# Antibody Fv edits against a Bacillales histidine phosphatase family protein

The target, a histidine phosphatase family protein from Bacillales: MSENDLIVVSPTRRTLQTAFIWSNDIQCEKIISPMVSPRLFPQKTEGHTLPCDEIMGIEKIGNEFSTFILDQHSPTDLWTKGINTMPDQEFRILVERLLSCCKQRSKDKVYIVSHDGTITSYRQLISNLSFSREDFLIEGGWVNVQY

The starting Fv, with heavy (HC) and light (LC) chains each numbered sequentially: VH: QVQLQESGPGLVAPSQSLSITCTVSGFSLTRQEVNWVRQPPGKGLEWLGMIYNNGNTAYNSALKSRLSISKDNSKSQVFLKMNSLHTDDTARYYCARQFLWGLGYWGQGTTVTVSS VL: DIVLTQSPASLSASVGETVTITCRASGNIYYRLAWYQQKQGKSPQLLVYYANYLRDGVPSRFSGSGSGTQYSLKINSLQPDDFGSYYCQHGSPPSTFGGGTKLEIK

Backbone model:
Amino acid sequence: MSENDLIVVSPTRRTLQTAFIWSNDIQCEKIISPMVSPRLFPQKTEGHTLPCDEIMGIEKIGNEFSTFILDQHSPTDLWTKGINTMPDQEFRILVERLLSCCKQRSKDKVYIVSHDGTITSYRQLISNLSFSREDFLIEGGWVNVQY
Amino acid sequence: QVQLQESGPGLVAPSQSLSITCTVSGFSLTRQEVNWVRQPPGKGLEWLGMIYNNGNTAYNSALKSRLSISKDNSKSQVFLKMNSLHTDDTARYYCARQFLWGLGYWGQGTTVTVSS
Amino acid sequence: DIVLTQSPASLSASVGETVTITCRASGNIYYRLAWYQQKQGKSPQLLVYYANYLRDGVPSRFSGSGSGTQYSLKINSLQPDDFGSYYCQHGSPPSTFGGGTKLEIK
Repeated sequence: MSENDLIVVSPTRRTLQTAFIWSNDIQCEKIISPMVSPRLFPQKTEGHTLPCDEIMGIEKIGNEFSTFILDQHSPTDLWTKGINTMPDQEFRILVERLLSCCKQRSKDKVYIVSHDGTITSYRQLISNLSFSREDFLIEGGWVNVQY
Repeated sequence: QVQLQESGPGLVAPSQSLSITCTVSGFSLTRQEVNWVRQPPGKGLEWLGMIYNNGNTAYNSALKSRLSISKDNSKSQVFLKMNSLHTDDTARYYCARQFLWGLGYWGQGTTVTVSS
Repeated sequence: DIVLTQSPASLSASVGETVTITCRASGNIYYRLAWYQQKQGKSPQLLVYYANYLRDGVPSRFSGSGSGTQYSLKINSLQPDDFGSYYCQHGSPPSTFGGGTKLEIK
């Protein structure tokens, strides 16, 4: 990880702590975005998030993680509603916007610090392949993709 | 429990340098940023600059050549230095802790008068 | 650098009225706008951050709104405690403040 890399991190305590620790000695841009917040996979119109992955309120983020910046392209209501049950068509539009903005920043690498369902959803969109829960990464796992 | 307190010289002569110390508690300077803001008597707020958790700084473009912000993490102190003072640098000087895109915690401020 | 044009510069209103203060930026600031109240002789206090999030402990009669280059602070049902000066701020370095609005209660 170098100074010309970008971190995009989910607004949950665990992912924010991970991004902070990973970037502590490196001055790279760190963006908190609800577009990589928890998402159910496979997608359901209703269901329950895992209890450990609640979106932190922005007030609490501001008190604990003040070195990060908020994603300037996210609709304001995503900071409370998230993307957990967002319809796939709507989600695709937001993801494509996020990935395009990241590409336009001319960074060497973009690190997405997020959750199993969300990571798998992004992989499926980027690769245009069908995925299942068996494709989830192990805890602390990573995958390199071209976009 | 977050607190910031400014300590400054009160009265300073023109052409001299100003030094103000911000002593903080309730948070670590290795985790959060501190900003400096001033307010001339009867006038509005003017952002002076800030120091990041990692020690990098940013400054008001119009004042950059005269400003220096530094800190001592172990003493929980942030320092503002301004050179070549003019009488219109007379103001109340505040330090404030960053809160995402705003200043969530303010000191009470210290008045600095630049006069012969 | 972003220039913030805050209006009106001063405003008189009666208790119970609703007032709106505006802040216009010279370029898109993408919700990175904060609002402050400052009472005479006191430090500024953060009311609203990220354009429309209300700081804990601030009465719900205050609200922020806006996007792009145009932002507003609305105060419903003015109380005597609401008089003072109000400032907007673009929070990204190099940061800037609006010129302020002095709110006087009749």

All structures and binding effects described here were predicted by computation, not measured.

## 1. LC Tyr30 to His, Tyr53 to Pro and Arg55 to Gly

LC Tyr30 grazed target Gln72, LC Tyr53 packed against target Ile58, and LC Arg55 formed a salt bridge with target Glu59. Predicted affinity following these edits decreased sharply relative to the starting design. No reliable pose emerged. Losing the aromatic ring, losing the charge or altering the loop's flexibility could each have contributed.

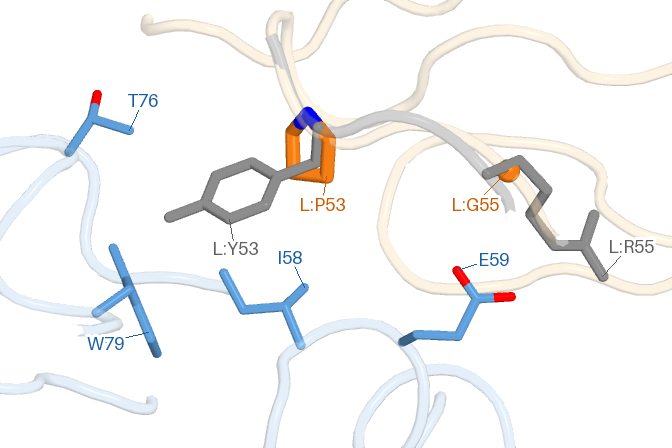
LC Tyr53 to Pro and Arg55 to Gly, overlaid on the earlier pose near target Ile58 and Glu59, with old side chains gray, new ones orange and target residues blue. Each close-up shows one of several predicted models, with close polar atoms joined by dashes; a bond that most other predictions lack is treated as absent in the text.

## 2. LC Tyr31 to Phe

LC Tyr31 only brushed target Gln72. Modelled binding by the Phe mutant trailed that of the running best, still the starting design. Its placement was uncertain, and so faint an original contact did not explain why the hydroxyl mattered.

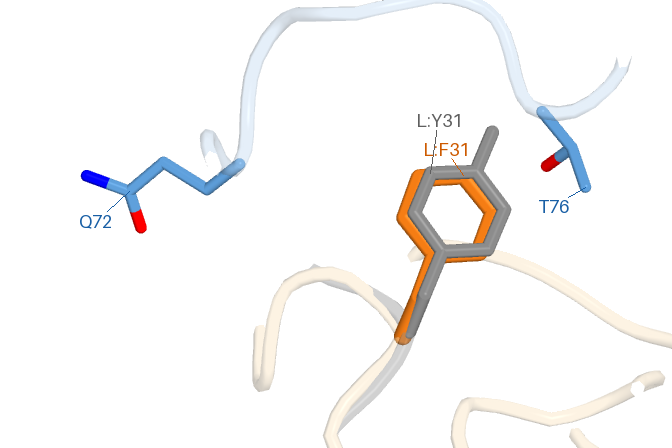
LC Tyr31 to Phe, overlaid on the earlier pose near target Gln72 and Thr76.

## 3. HC Asn53 to Arg

HC Asn53, in CDR-H2, scarcely reached target Phe20. Under this edit, interaction with the target was predicted to be favoured, and the mutant became the running best. The arginine packed against target Phe20 and Asn24 and hydrogen-bonded to Asn24 and the Phe20 backbone. Its length and polar tip probably let it bridge the gap.

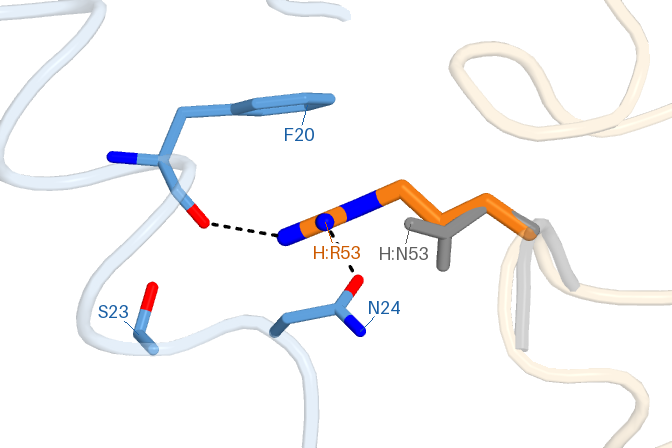
HC Asn53 to Arg beside target Phe20, Ser23 and Asn24, with the old binder overlaid on the new pose.

## 4. LC Tyr50 to Leu

LC Tyr50 lay against target Ile69, Leu70 and Gln72 and hydrogen-bonded to the Leu70 backbone. With leucine, the modelled association seemed to deteriorate. The hydrophobic contacts persisted and a backbone hydrogen bond reached target Gln72, but the bond to Leu70 vanished. Despite gains elsewhere, CDR-H1 also lost contacts, suggesting that the tyrosine helped seat the whole Fv.

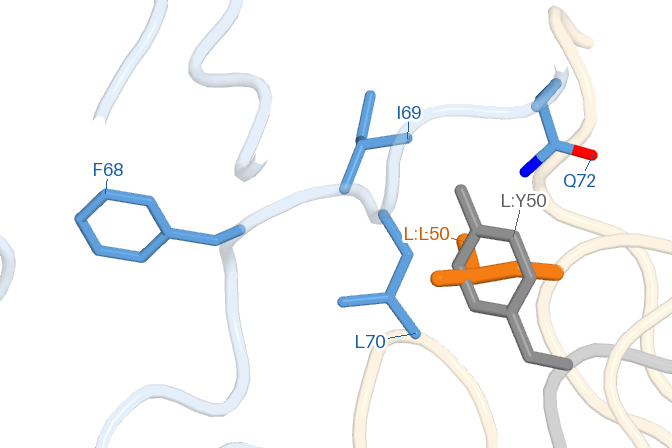
LC Tyr50 to Leu beside target Ile69, Leu70 and Gln72.

## 5. HC Glu33 to Ile

HC Glu33, in CDR-H1, hydrogen-bonded to target Ser66 and packed against Thr67. Computed affinity following this edit fell far below that of the running best. No dependable pose was found. Isoleucine could not replace the hydrogen bond, which may have mattered with these particular neighbours.

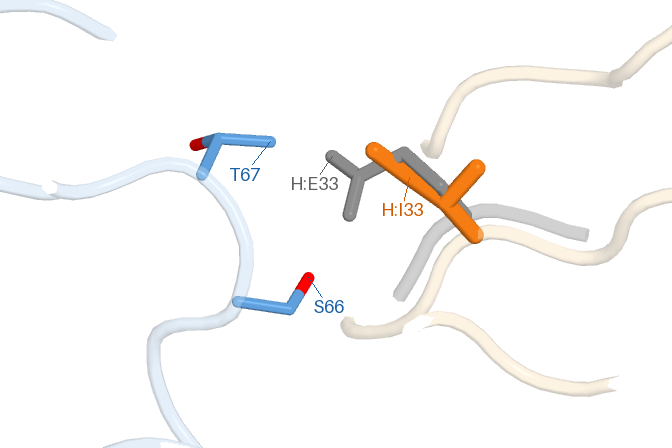
HC Glu33 to Ile beside target Ser66 and Thr67.

## 6. HC Asn56 to Arg and LC Tyr30 to Asp

HC Asn56 grazed target Gln27, while LC Tyr30 now had no persistent contact. Predicted binding by this mutant surpassed that of the running best, and both edits were carried forward. HC Arg56 formed a salt bridge with target Glu3 and packed against Gln27, and LC Asp30 just reached target Arg105. Charge complementarity plausibly helped, although neither edit was tested alone.

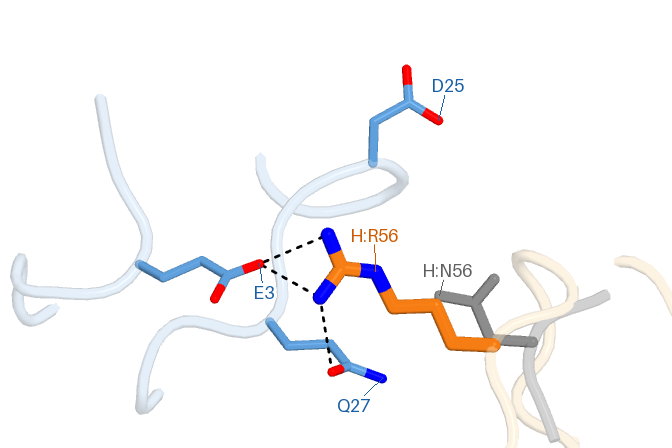
HC Asn56 to Arg near target Glu3, Asp25 and Gln27.

## 7. HC Gln32 to Leu, HC Arg53 to Asn and LC Asn52 to Tyr

HC Gln32 hydrogen-bonded to target Ser66 and the Asn63 backbone, HC Arg53 engaged target Phe20 and Asn24, and LC Asn52 had no lasting contact. Under these edits, interaction was predicted to be essentially unaffected, and the running best stayed. HC Leu32 packed against target Asn63 and Glu64, while LC Tyr52 remained unengaged. HC Asn53 retained Phe20 packing and a hydrogen bond to Asn24, perhaps cushioning the loss of arginine.

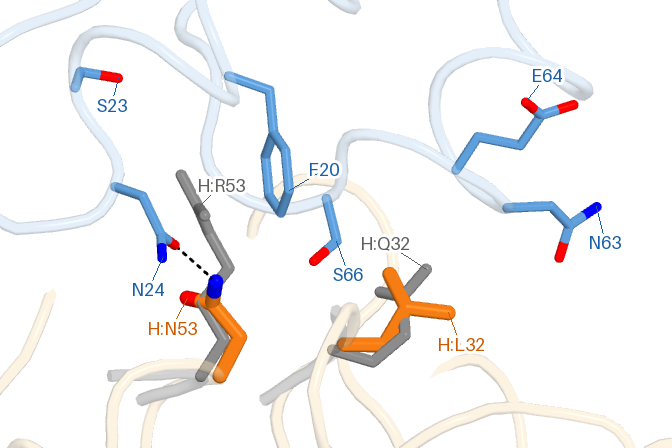
HC Gln32 to Leu and Arg53 to Asn near target Phe20, Asn24, Asn63 and Glu64.

## 8. LC Asp56 to Gly

LC Asp56 packed against target Glu59 and hydrogen-bonded to it through the backbone, placing like charges close together. With glycine, the computed association seemed to hold, and the edit was not adopted. The backbone bond survived, and relief of repulsion may have offset the lost packing.

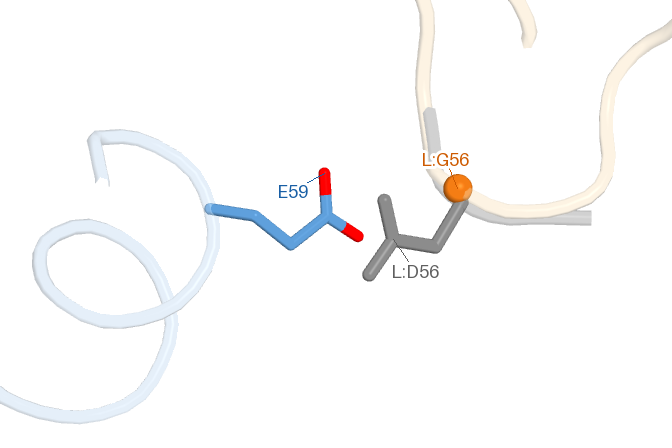
LC Asp56 to Gly beside target Glu59.

## 9. HC Tyr52 to Phe and LC Tyr49 to Phe

HC Tyr52 rested on target Gln27. LC Tyr49, a framework residue, packed against target Ile58 and hydrogen-bonded to Glu59. Predicted affinity following these edits decreased relative to the running best. HC Phe52 lost steady contact and LC Phe49 kept only Ile58. One or both hydroxyls apparently contributed more than a new salt bridge between LC Asp30 and target Arg105 restored.

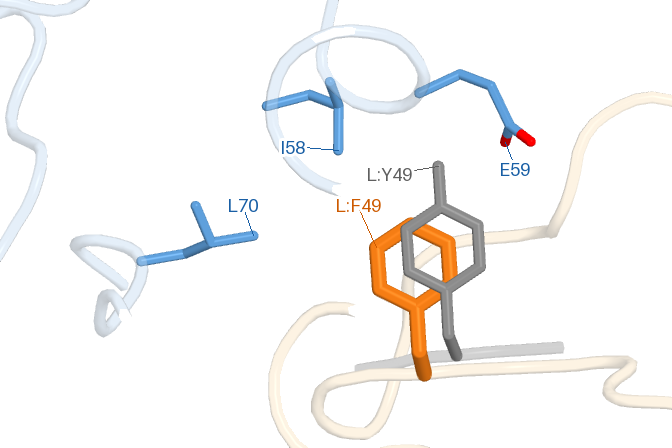
LC Tyr49 to Phe near target Ile58, Glu59 and Leu70.

## 10. HC Arg31 to Asn, HC Arg53 to Phe and LC Tyr49 to His

Both HC arginines packed against target Phe20, with HC Arg53 also bonding to its backbone and to Asn24. LC Tyr49 contacted target Ile58 and Glu59. Modelled binding by this mutant trailed far behind that of the running best. It could not be placed with confidence, possibly because two separate patches were disturbed at once.

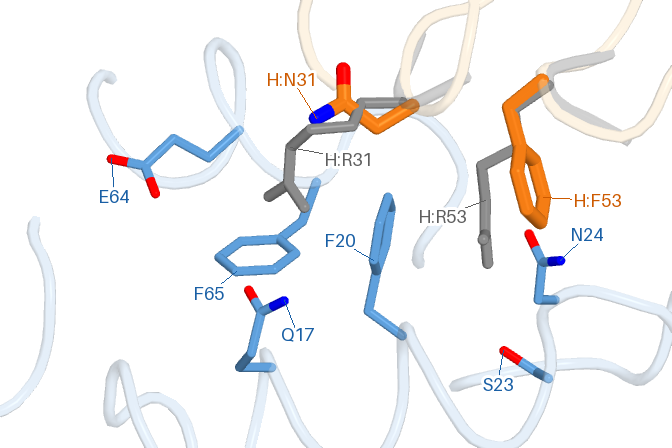
HC Arg31 to Asn and Arg53 to Phe, overlaid on the earlier pose near target Phe20, Asn24 and Glu64.

## 11. HC Tyr105 to Asn, LC Tyr49 to Leu and LC Tyr50 to Leu

HC Tyr105 hydrogen-bonded to target Asn63, LC Tyr49 contacted target Ile58 and Glu59, and LC Tyr50 covered target Ile69, Leu70 and Gln72. Under these edits, interaction was predicted to be disfavoured. HC Asn105 and LC Leu49 lost steady contact, probably for lack of reach, and LC Leu50 behaved as in mutant 4. CDR-H3 gained hydrogen bonds, but HC Arg56 lost its salt bridge.

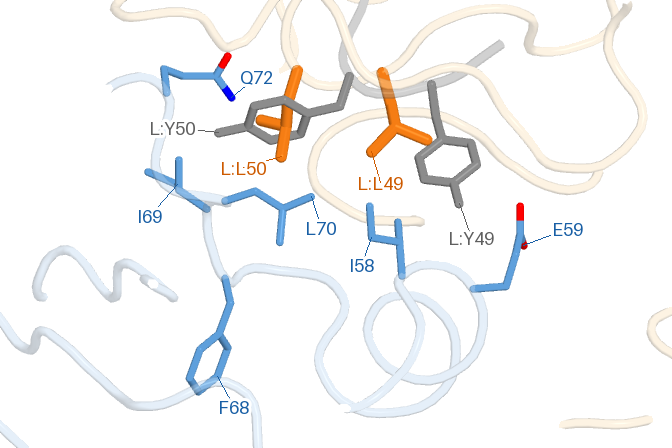
LC Tyr49 to Leu and Tyr50 to Leu near target Ile58, Glu59, Ile69 and Leu70.

## 12. LC Arg55 to Asn and Asp56 to Tyr

Both LC residues contacted target Glu59, the arginine through a salt bridge. With these edits, the predicted association seemed to deteriorate markedly. LC Asn55 disengaged, LC Tyr56 merely packed against Glu59, and LC Tyr49 lost its hydrogen bond to that carboxylate. As mutant 8 had tolerated removing the aspartate, the missing arginine was the likelier cause, though the added bulk could have contributed.

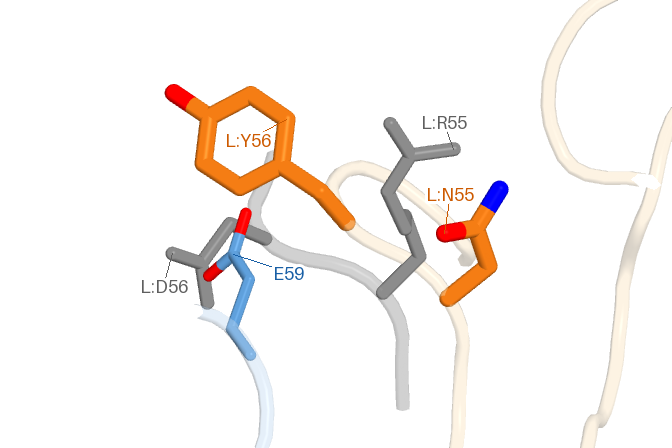
LC Arg55 to Asn and Asp56 to Tyr beside target Glu59.

## 13. HC Gln98 to Thr, Leu100 to Gln and Trp101 to His

In CDR-H3, Gln98 packed against target Ser66, and Leu100 touched target Gly62 and shared a backbone hydrogen bond with Ser66. HC Trp101 covered target Thr67, Phe68 and Ile69 and bonded to the Phe68 backbone. Computed affinity following these edits dropped steeply relative to the running best. No credible pose remained, perhaps because the more polar loop no longer suited this largely hydrophobic surface.

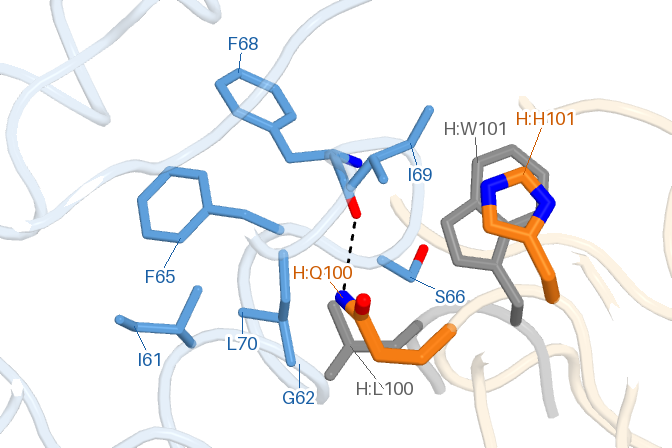
HC Leu100 to Gln and Trp101 to His, overlaid on the earlier pose near target Gly62, Ser66, Phe68 and Ile69.

## 14. HC Gln32 to Leu, Glu33 to Ile and Gln98 to Gly

All three HC residues contacted target Ser66, Gln32 and Glu33 by hydrogen bonds. They also bonded to the target Asn63 backbone (HC Gln32) and packed against Thr67 (HC Glu33). Predicted binding by this mutant exceeded that of the running best, which it replaced.

HC Leu32 packed against target Asn63, Phe65 and Ser66, HC Ile33 met Ser66, and HC Gly98 grazed target Gly62. HC Arg31 gained hydrogen bonds to target Glu64 and Ser66, and HC Tyr52 shifted from target Gln27 to Thr67. Because HC Ile33 had fared poorly in mutant 5, its effect appeared to depend on context. Glycine may have made room for the branched side chains.

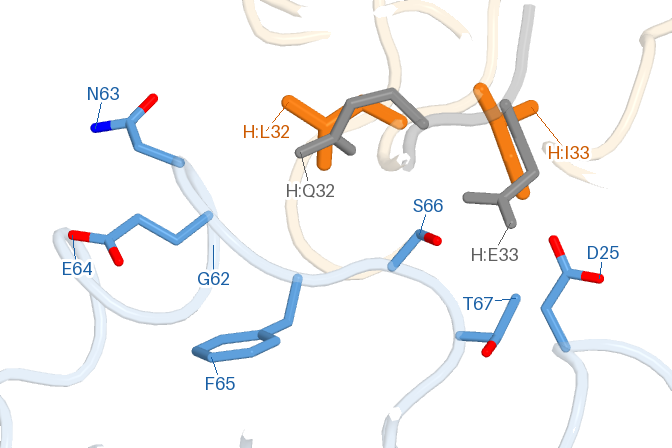
HC Gln32 to Leu and Glu33 to Ile near target Asn63, Phe65, Ser66 and Thr67.

## 15. HC Leu100 to Asp, LC Leu54 to Tyr and LC Asp56 to Ser

HC Leu100 now packed against target Ile58 and Gly62. LC Leu54 brushed target Glu59, which LC Asp56 still contacted. Under these edits, interaction was predicted to be strongly disfavoured, and no trustworthy pose resulted. A carboxylate in a nonpolar site was a plausible cause, although it was not tested separately.

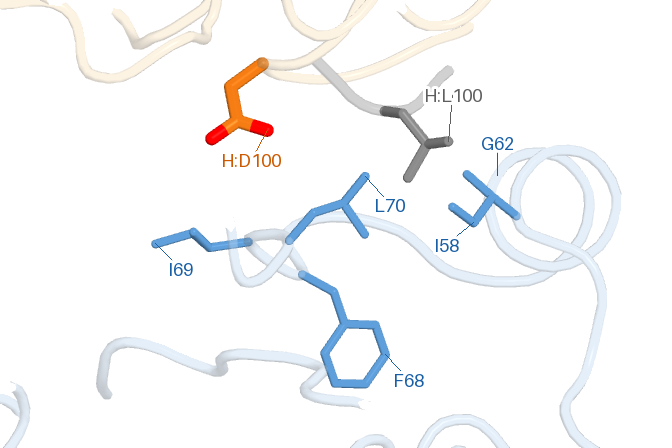
HC Leu100 to Asp, overlaid on the earlier pose near target Ile58, Gly62 and Leu70.

## 16. LC Asp56 to Gly

LC Asp56 retained its packing, backbone hydrogen bond and like-charge approach to target Glu59. With glycine in this newer background, the modelled association seemed to hold, and the running best was retained. Only the backbone bond remained, again suggesting that the side chain offered little net benefit.

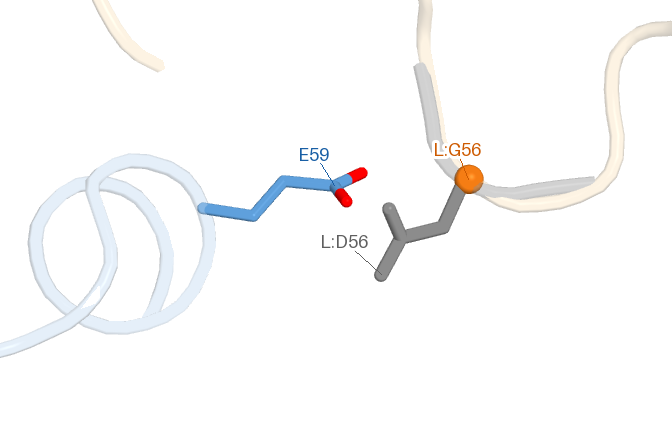
LC Asp56 to Gly next to target Glu59.

## The final design and what the target wants

Mutant 14 was the best overall, carrying HC Leu32, Ile33, Arg53, Arg56 and Gly98 with LC Asp30. Its predicted binding far exceeded that of the starting design, although its modelled interface was only moderately confident.

Final sequence: VH: QVQLQESGPGLVAPSQSLSITCTVSGFSLTRLIVNWVRQPPGKGLEWLGMIYRNGRTAYNSALKSRLSISKDNSKSQVFLKMNSLHTDDTARYYCARGFLWGLGYWGQGTTVTVSS VL: DIVLTQSPASLSASVGETVTITCRASGNIDYRLAWYQQKQGKSPQLLVYYANYLRDGVPSRFSGSGSGTQYSLKINSLQPDDFGSYYCQHGSPPSTFGGGTKLEIK

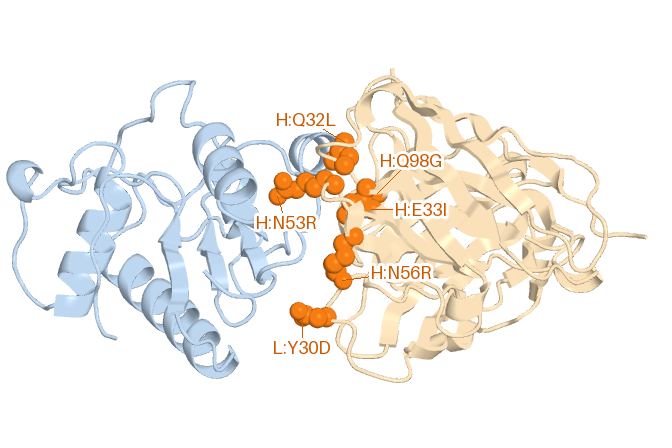
The whole final complex, with the target pale blue, the binder pale orange and side chains differing from the start as orange spheres.

The predictions favoured a hydrophobic centre, with HC Phe99, Leu100 and Trp101 and LC Tyr49, Tyr50 and Tyr53 covering the target from Ile58 to Gln72. Around it, they favoured long, polar-tipped side chains: LC Arg55 at target Glu59, HC Arg97 and Tyr105 at target Asn63, and HC Arg31 and Arg53 at target Phe20, the latter finally also forming a salt bridge with Asp25. Near target Ser66, HC Leu32 and Ile33 were favoured in combination with HC Gly98. HC Arg56 and LC Asp30 helped as a pair, though their salt bridges were absent from the final model, and LC position 56 tolerated glycine.

The predictions argued against replacing LC Tyr31 or Tyr50 and against introducing HC Ile33 alone. On evidence from combined edits, they also disfavoured removing LC Tyr49 or Arg55 and placing polar or charged side chains at HC 100 and 101.